Q: The target is a bacterial cytokinin riboside 5'-monophosphate phosphoribohydrolase.

Target sequence: MKRICVFCGSSPGVNPAYRDAAEGLGRLLAREGIGLVYGGASVGLMGAVAGAALAAGGEVIGVIPRSLEAKEIAHPGLSALHVVGTMHERKALMAELADGFVALPGGMGTFDEFFEVVTWAQLGIHAKPCGLLNVAGYYDRLTAFLDHAVAEGFVKGELREMIVVEERPEGLLERFRAYRSPVAEKWLDLGGV

Starting minibinder: RETRFERAQRVLKKAFFRYMERYGDRISPLEAAILALRELDASGELDPEEVEAYEERFRDVQN

Here is the predicted structure of the unmutated complex.
């Protein structure tokens, strides 16, 4: 596992635990020699995770679309910054660079990004782990709703199982290292490896 | 060395992102995946067993 992509809020949110967890994740990735891939901004939880990773000597790669470069205030100290033409190129490059995806607390942009990569996993576009870092119960109600959607027949249990949910970044990383994609397992039945 | 699964994923991913970039917000990920799969089936880059495995996954997305 070389790199993890992190989606998170451009604001810090109201609970100081959100920033603490973002910084804790950034430090953990650096300590484990795992590069951080993220949206490139210097503010909010995005700035907190990137800043903590850099301060701990970690690799931090930003991917920012040209149209948002001035608005997102690119982080000045990144290991690399990729400026791309479109939001679709941003998402594609972030997914290519990363071996797993983590959502920290955030808003609709975080949900959009996270659930798009989950959908890509469901379609078999990638076999990489997707996880929610459930800081201070932030994702409790989302997780409960996903379980409800499974019970109501709109979400398959297999898809729900693809979404790792952990409260602590160490537990999340452990789950990611042990991750086995359901898509890859089905291919073993076709005689491939 | 690249496994059968890794090769199939690589070719599907490449075609998928071409359709996503071409059509932008006018295409869903499911629609882009279906177009990608049809292209790879027609070209022979995926064999019939590989195509069927992906069609099964796509049906799960549709419900």
């Amino acid at each position: 596992m070389k790199r993890i992509c992190v989606f998170c809020g451009s604001s810090p949110g109201v609970n100081p635990a959100y920033r603490d967890a973002a910084e804790g994740l950034g430090r953990l990735l650096a300590r484990e020699g795992i590069g951080l891939v993220y949206g490139g901004a210097s503010v909010g939880l995005m700035g907190a995770v990137a800043g903590a990773a850099l301060a701990a000597g970690g690799e931090v790669i930003g991917v920012i679309p040209r149209s948002l470069e001035a608005k997102e205030i690119a982080h000045p100290g990144l290991s690399a910054l990729h400026v791309v033409g479109t939001m679709h190129e941003r998402k594609a490059l972030m997914a290519e660079l990363a071996d797993g995806f983590v959502a920290l607390p955030g808003g609709m942009g975080t949900f959009d990004e996270f659930f798009e990569v989950v959908t890509w996993a469901q379609l078999g576009i990638h076999a990489k782990p997707c996880g929610l870092l459930n800081v201070a119960g932030y994702y409790d109600r989302l997780t409960a709703f996903l379980d409800h959607a499974v019970a109501e027949g709109f979400v398959k249990g297999e898809l729900r199982e693809m979404i790792v949910v952990e409260e602590r970044p160490e537990g999340l990383l452990e789950r990611f290292r042990a991750y086995r994609s359901p898509v890859a397992e089905k291919w073993l039945d076709l005689g491939g490896v | 060395r690249e496994t059968r699964f890794e090769r199939a994923q690589r070719v599907l991913k490449k075609a998928f992102f071409r359709y996503m970039e071409r059509y932008g917000d006018r295409i869903s990920p499911l629609e882009a995946a279906i177009l990608a799969l049809r292209e790879l089936d027609a070209s022979g880059e995926l064999d019939p067993e590989e195509v069927e495995a992906y069609e099964e996954r796509f049906r799960d997305v549709q419900n």

A: Every structure and binding effect here is computed, not measured.

Q: Binder Phe16 touches target Trp120 and Ile125. Binder Arg57 hydrogen-bonds to the target's Gln122 backbone, pairs with Glu158, and lies against Val183 near Lys186. Does Phe16Leu with Arg57Asn affect binding?

A: It seems to: predicted binding weakens. Leu16 keeps only Ile125, and Asn57 touches just target Leu123. Both may be too short for their former partners. The start remains the running best.

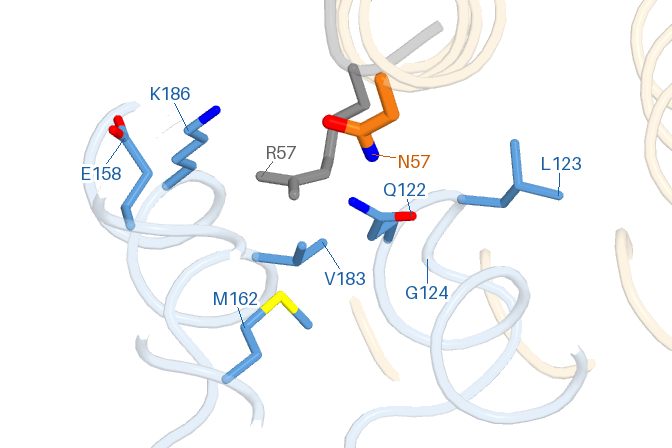
Arg57Asn near target Gln122, Glu158 and Lys186, with the old side chain gray, the new one orange and target residues blue. In every panel, a dashed line is a polar contact in that particular model; some don't hold up in repeat predictions, and the text doesn't count them.

Q: Binder Ala53 touches target Trp187, and binder Arg57 sits near the target's similarly charged Lys186. Before I order Ala53Met with Arg57Gln, does it hurt binding?

A: No, it is predicted to help, and becomes the running best. Met53 spans target Lys186, Trp187 and Leu190. Gln57 keeps the Gln122 backbone bond and hydrogen-bonds to Lys186. Fuller packing and less repulsion could both contribute.

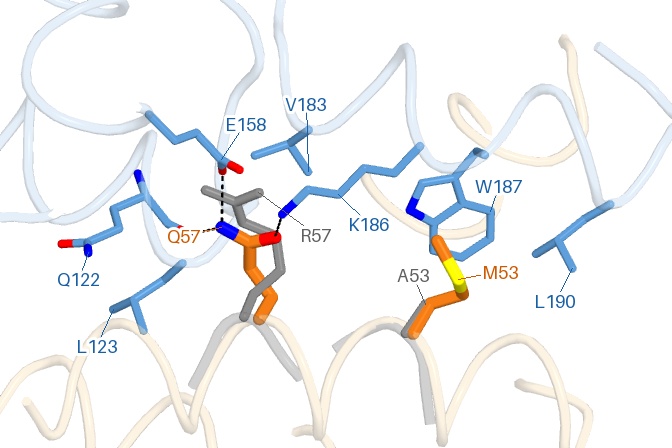
Arg57Gln and Ala53Met beside target Gln122, Lys186, Trp187 and Leu190.

Q: Binder Leu12 and Phe16 both rest on target Ile125, Phe16 also on Trp120. True or false: Leu12Tyr with Phe16Pro would favor binding.

A: False; predicted binding is far worse, and no reliable bound arrangement emerges. Proline probably disrupts the first helix, though tyrosine's bulk may also matter.

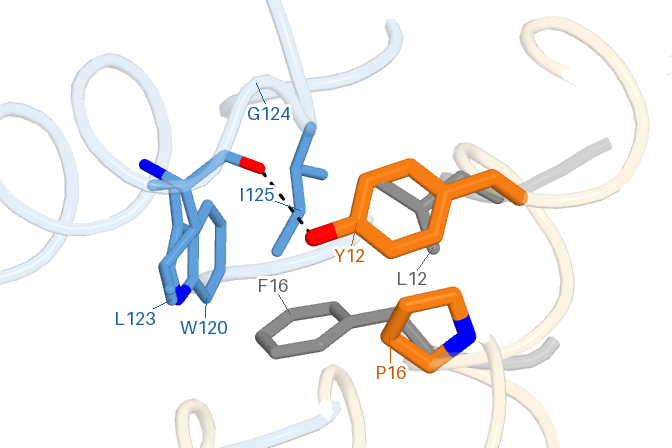
Leu12Tyr and Phe16Pro with target Trp120 and Ile125.

Q: Binder Glu21 lies against the like-charged target Glu89, and binder Phe58 against target Leu123. Tell me whether Glu21Ala with Phe58Leu affects binding.

A: Modelled binding weakens sharply. Ala21 has no lasting contact, and Leu58 only grazes Leu123. Lost packing may outweigh any relief from repulsion, but neither swap is isolated.

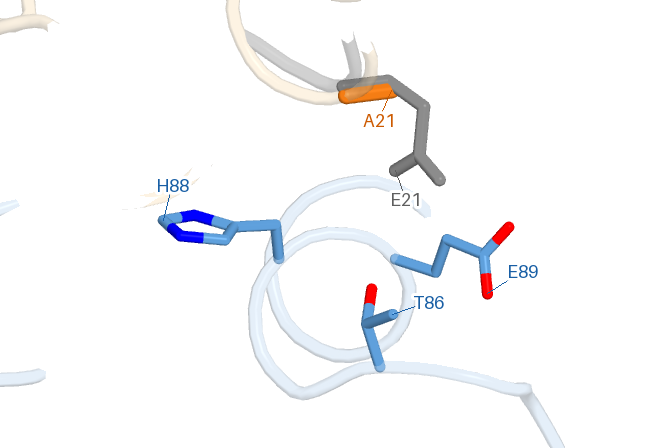
Glu21Ala near target Thr86, His88 and Glu89.

Q: Binder Met53 covers target Lys186, Trp187 and Leu190, and binder Tyr54 also meets Trp187. Would Met53Arg with Tyr54Met hurt?

A: Yes, binding is expected to suffer badly, and the binder cannot be placed with confidence. Plausibly, arginine repels Lys186 while Trp187 loses an aromatic partner.

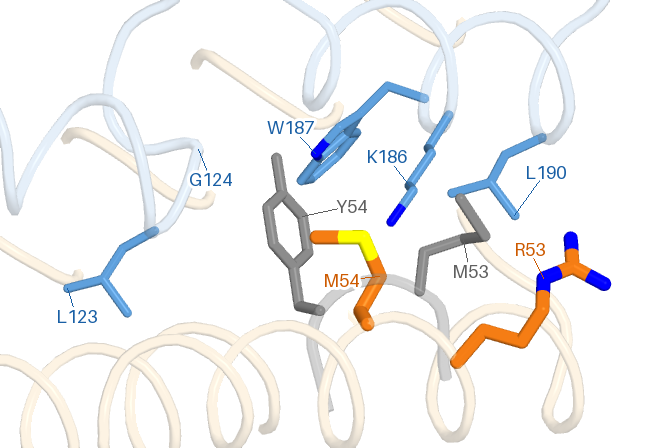
Met53Arg and Tyr54Met with target Lys186, Trp187 and Leu190.

Q: Binder Phe17 contacts target Ala92, Trp120 and Ile125, and binder Met20 contacts target His88. True or false: Phe17Trp with Met20Ile would improve on the running best.

A: False; computed binding weakens. Ile20 still meets His88, but Trp17 loses Ile125, and binder Phe16 loses Trp120. The larger ring or the branched isoleucine may unsettle the fit along this helix.

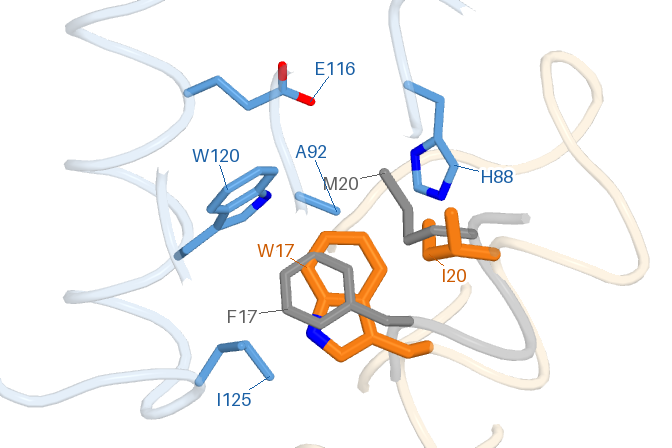
Phe17Trp and Met20Ile among target His88, Ala92, Trp120 and Ile125.

Q: Binder Gln9 rests on target Ile125 and His126, while the binder's terminal Asn63 brushes target Phe154 and Lys156. Does Gln9Arg with Asn63Phe change binding?

A: It seems to: the prediction is much weaker. Arg9 keeps the same neighbors, and Phe63 moves to target Thr119. A charge beside nonpolar Ile125 or a repositioned tail might be costly; the contacts don't settle it.

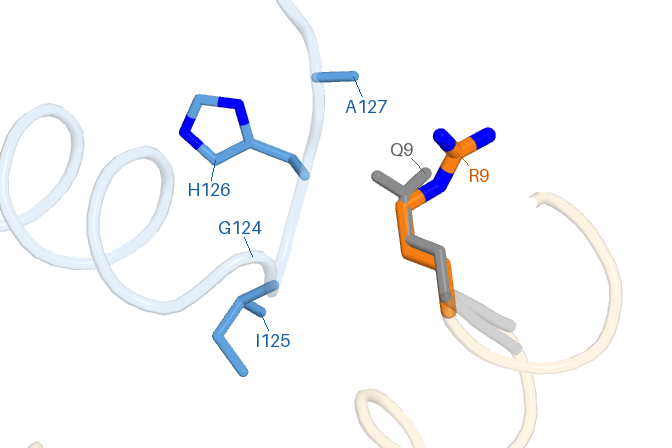
Gln9Arg beside target Ile125, His126 and Ala127.

Q: Binder Ala33 touches target Leu123, and binder Glu50 touches target Trp187. Before Ala33Thr with Glu50Met goes on the order sheet, does it hurt?

A: Yes, predicted binding suffers greatly. Met50 stays on Trp187, but Thr33 only skims target Leu123 and Ile125, and binder Arg4, Ala8 and Gln9 lose contacts. The swaps may disturb how the helices sit together.

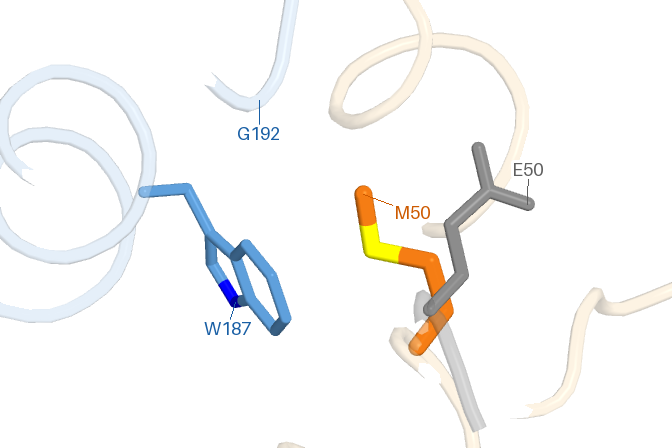
Glu50Met near target Trp187 and Gly192.

Q: Binder Glu21 faces target Glu89, and binder Asp60 forms a salt bridge with target Lys186. True or false: Glu21Lys with Asp60Tyr would favor binding.

A: False; modelled binding is about the same, so the running best stays. Lys21 gains a salt bridge to Glu89, while Tyr60 gives up the one to Lys186. The effects may cancel.

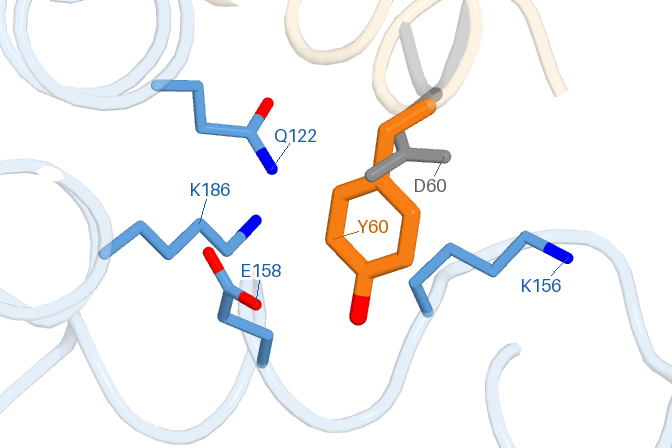
Asp60Tyr near target Lys156, Glu158 and Lys186.

Q: Binder Val11 has no consistent contact with the target. Tell me whether Val11Ile matters.

A: Apparently so: predicted binding weakens. Ile11 also stays off the target. Elsewhere, binder Arg4 loses target Leu190, while binder Leu46 and Asn63 gain contacts. These changes don't clearly explain the result.

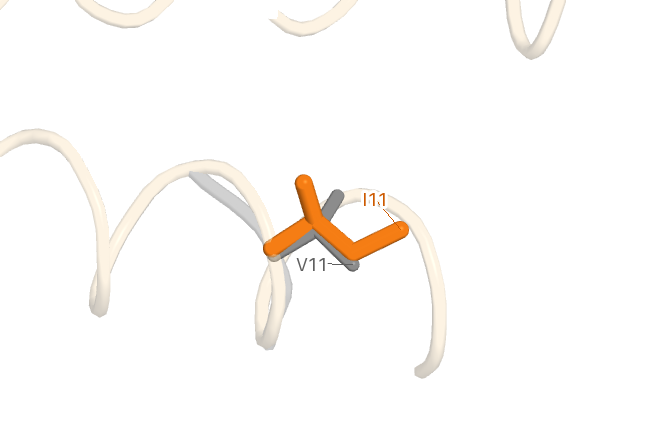
Val11Ile, with no target residue close enough to draw.

Q: Binder Val61 sits against target Gln122 and Leu123. If I order Val61Tyr, will binding suffer?

A: No, it is expected to improve, and this variant becomes the running best. Tyr61 keeps both partners and reaches target Thr119, which binder Pro29 now touches too. The ring probably covers this patch more fully. Binder Gln57 loses its bond to target Lys186, so that bond appears dispensable.

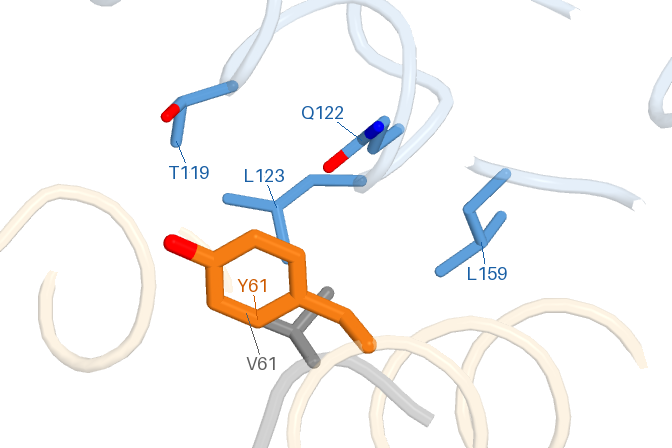
Val61Tyr beside target Thr119, Gln122 and Leu123.

Q: Binder Asp60 touches target Lys156 and pairs with Lys186. True or false: Asp60Glu would beat the running best.

A: False; computed binding is essentially unaffected, and Asp60 stays. Glu60 keeps the salt bridge but approaches the target's negative Glu158. Extra length seems to offer no net benefit.

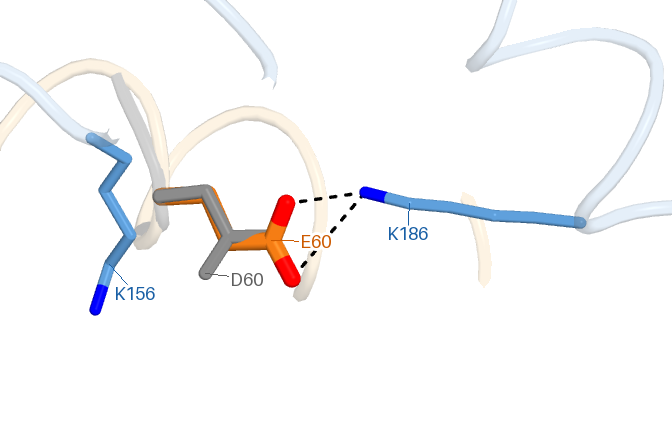
Asp60Glu with target Lys156 and Lys186.

Q: Binder Gln9 lies along target Ile125 and His126, and binder Met20 against target His88. Does Gln9Met with Met20Glu affect binding?

A: It seems to: predicted binding improves, and both swaps join the running best. Met9 extends to target Ala127, which binder Phe5 releases, and binder Tyr54 gains a hydrogen bond to the target's Gly124 backbone. Glu20 keeps His88, despite nearing target Glu116. Methionine may suit this largely nonpolar patch, but neither swap can take sole credit.

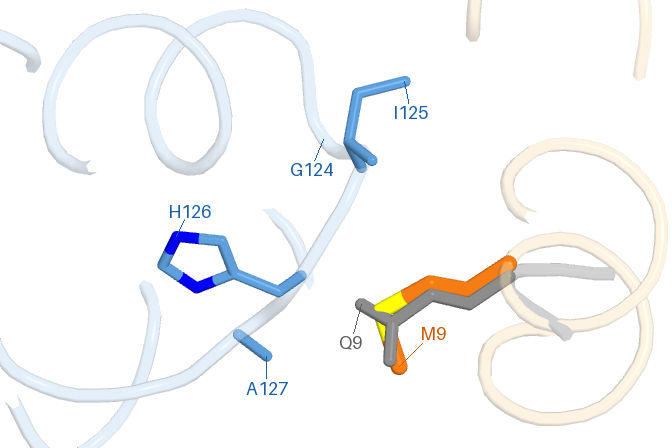
Gln9Met beside target Gly124, Ile125, His126 and Ala127.

Q: Binder Met53 contacts target Lys186, Trp187 and Leu190, and binder Tyr61 contacts target Thr119, Gln122 and Leu123. Would Met53Lys with Tyr61Ile hurt?

A: Yes, severely in the prediction, which yields no dependable complex. Like arginine earlier, Lys53 may repel Lys186, while isoleucine lacks tyrosine's reach.

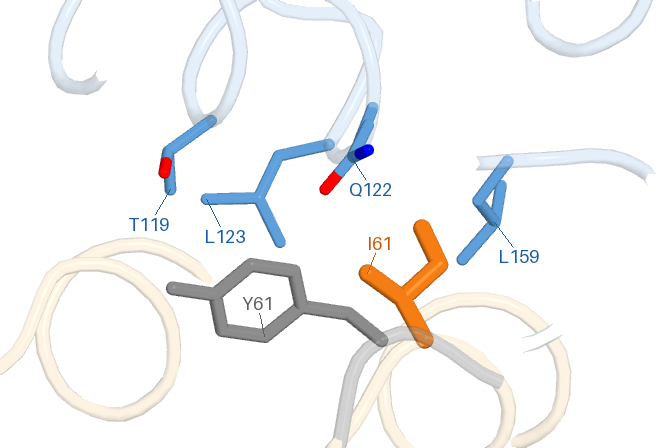
Tyr61Ile with target Thr119, Gln122 and Leu123.

Q: Binder Arg4 rests on target Trp187 and Leu190, and binder Leu12 on target Ile125. True or false: Arg4Lys with Leu12Tyr would favor binding.

A: False; it is predicted to disfavor binding strongly. Tyr12 reaches Trp187 and hydrogen-bonds to the target's Leu123 backbone, but the binder shifts. Its Lys4 makes no stable contact, its Phe5 leaves target Val183 and Ala184, and its Ala8 leaves Trp187. Tyrosine may be too bulky here, though both variants containing it carry another swap.

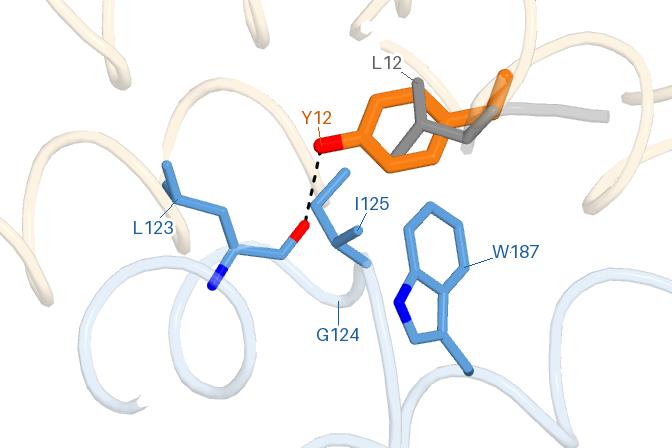
Leu12Tyr among target Leu123, Ile125 and Trp187.

Q: Binder Asn63 hydrogen-bonds to the backbone of target Gly153 and Phe154, and touches Lys156. Tell me whether Asn63Met affects binding.

A: Not appreciably in the prediction, so Asn63 stays. Met63 lies against Gly153 and Lys156, perhaps making up in packing what it loses in hydrogen bonds.

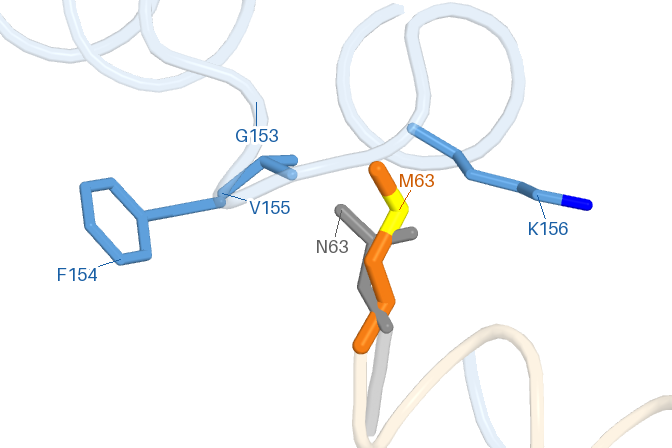
Asn63Met near target Gly153, Phe154 and Lys156.

Q: Which design is best overall?

A: The one carrying Gln9Met, Met20Glu, Ala53Met, Arg57Gln and Val61Tyr. It is predicted to bind far better than the start, with a confidently modelled interface.

Final sequence: RETRFERAMRVLKKAFFRYEERYGDRISPLEAAILALRELDASGELDPEEVEMYEEQFRDYQN

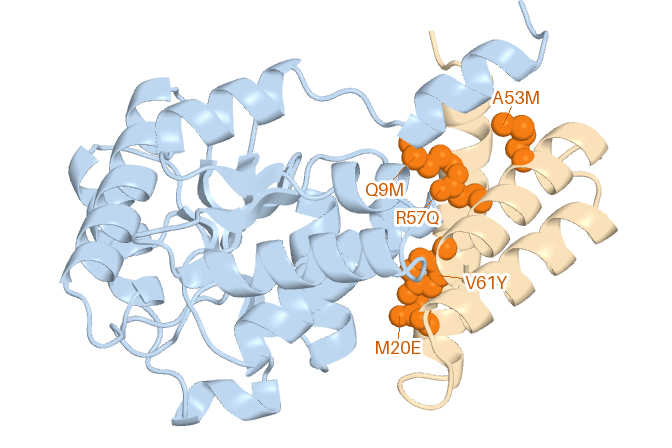
The final complex, with the target pale blue, the binder pale orange and side chains that differ from the start as orange spheres.

Q: What does this target want from a binder?

A: The predictions favor broad nonpolar coverage. Binder Met9, Leu12, Phe16 and Phe17 cover the target's Trp120 and Ile125 region. Binder Arg4, Phe5, Ala8, Met53 and Tyr54 surround target Trp187. The binder's aromatic Phe58 and Tyr61 cover target Leu123, with Tyr61 the only gain traced to a single swap.

Among the binder's polar positions, they favor Gln57 reaching the target's Gln122 backbone, and accept either acidic residue at 60 and asparagine or methionine at 63.

They disfavor isoleucine at binder position 11. Less certainly, because these swaps come paired, they argue against positive charge at 9 or 53, proline at 16, larger side chains at 12, 17 or 33, and removing the rings at 16, 54, 58 or 61.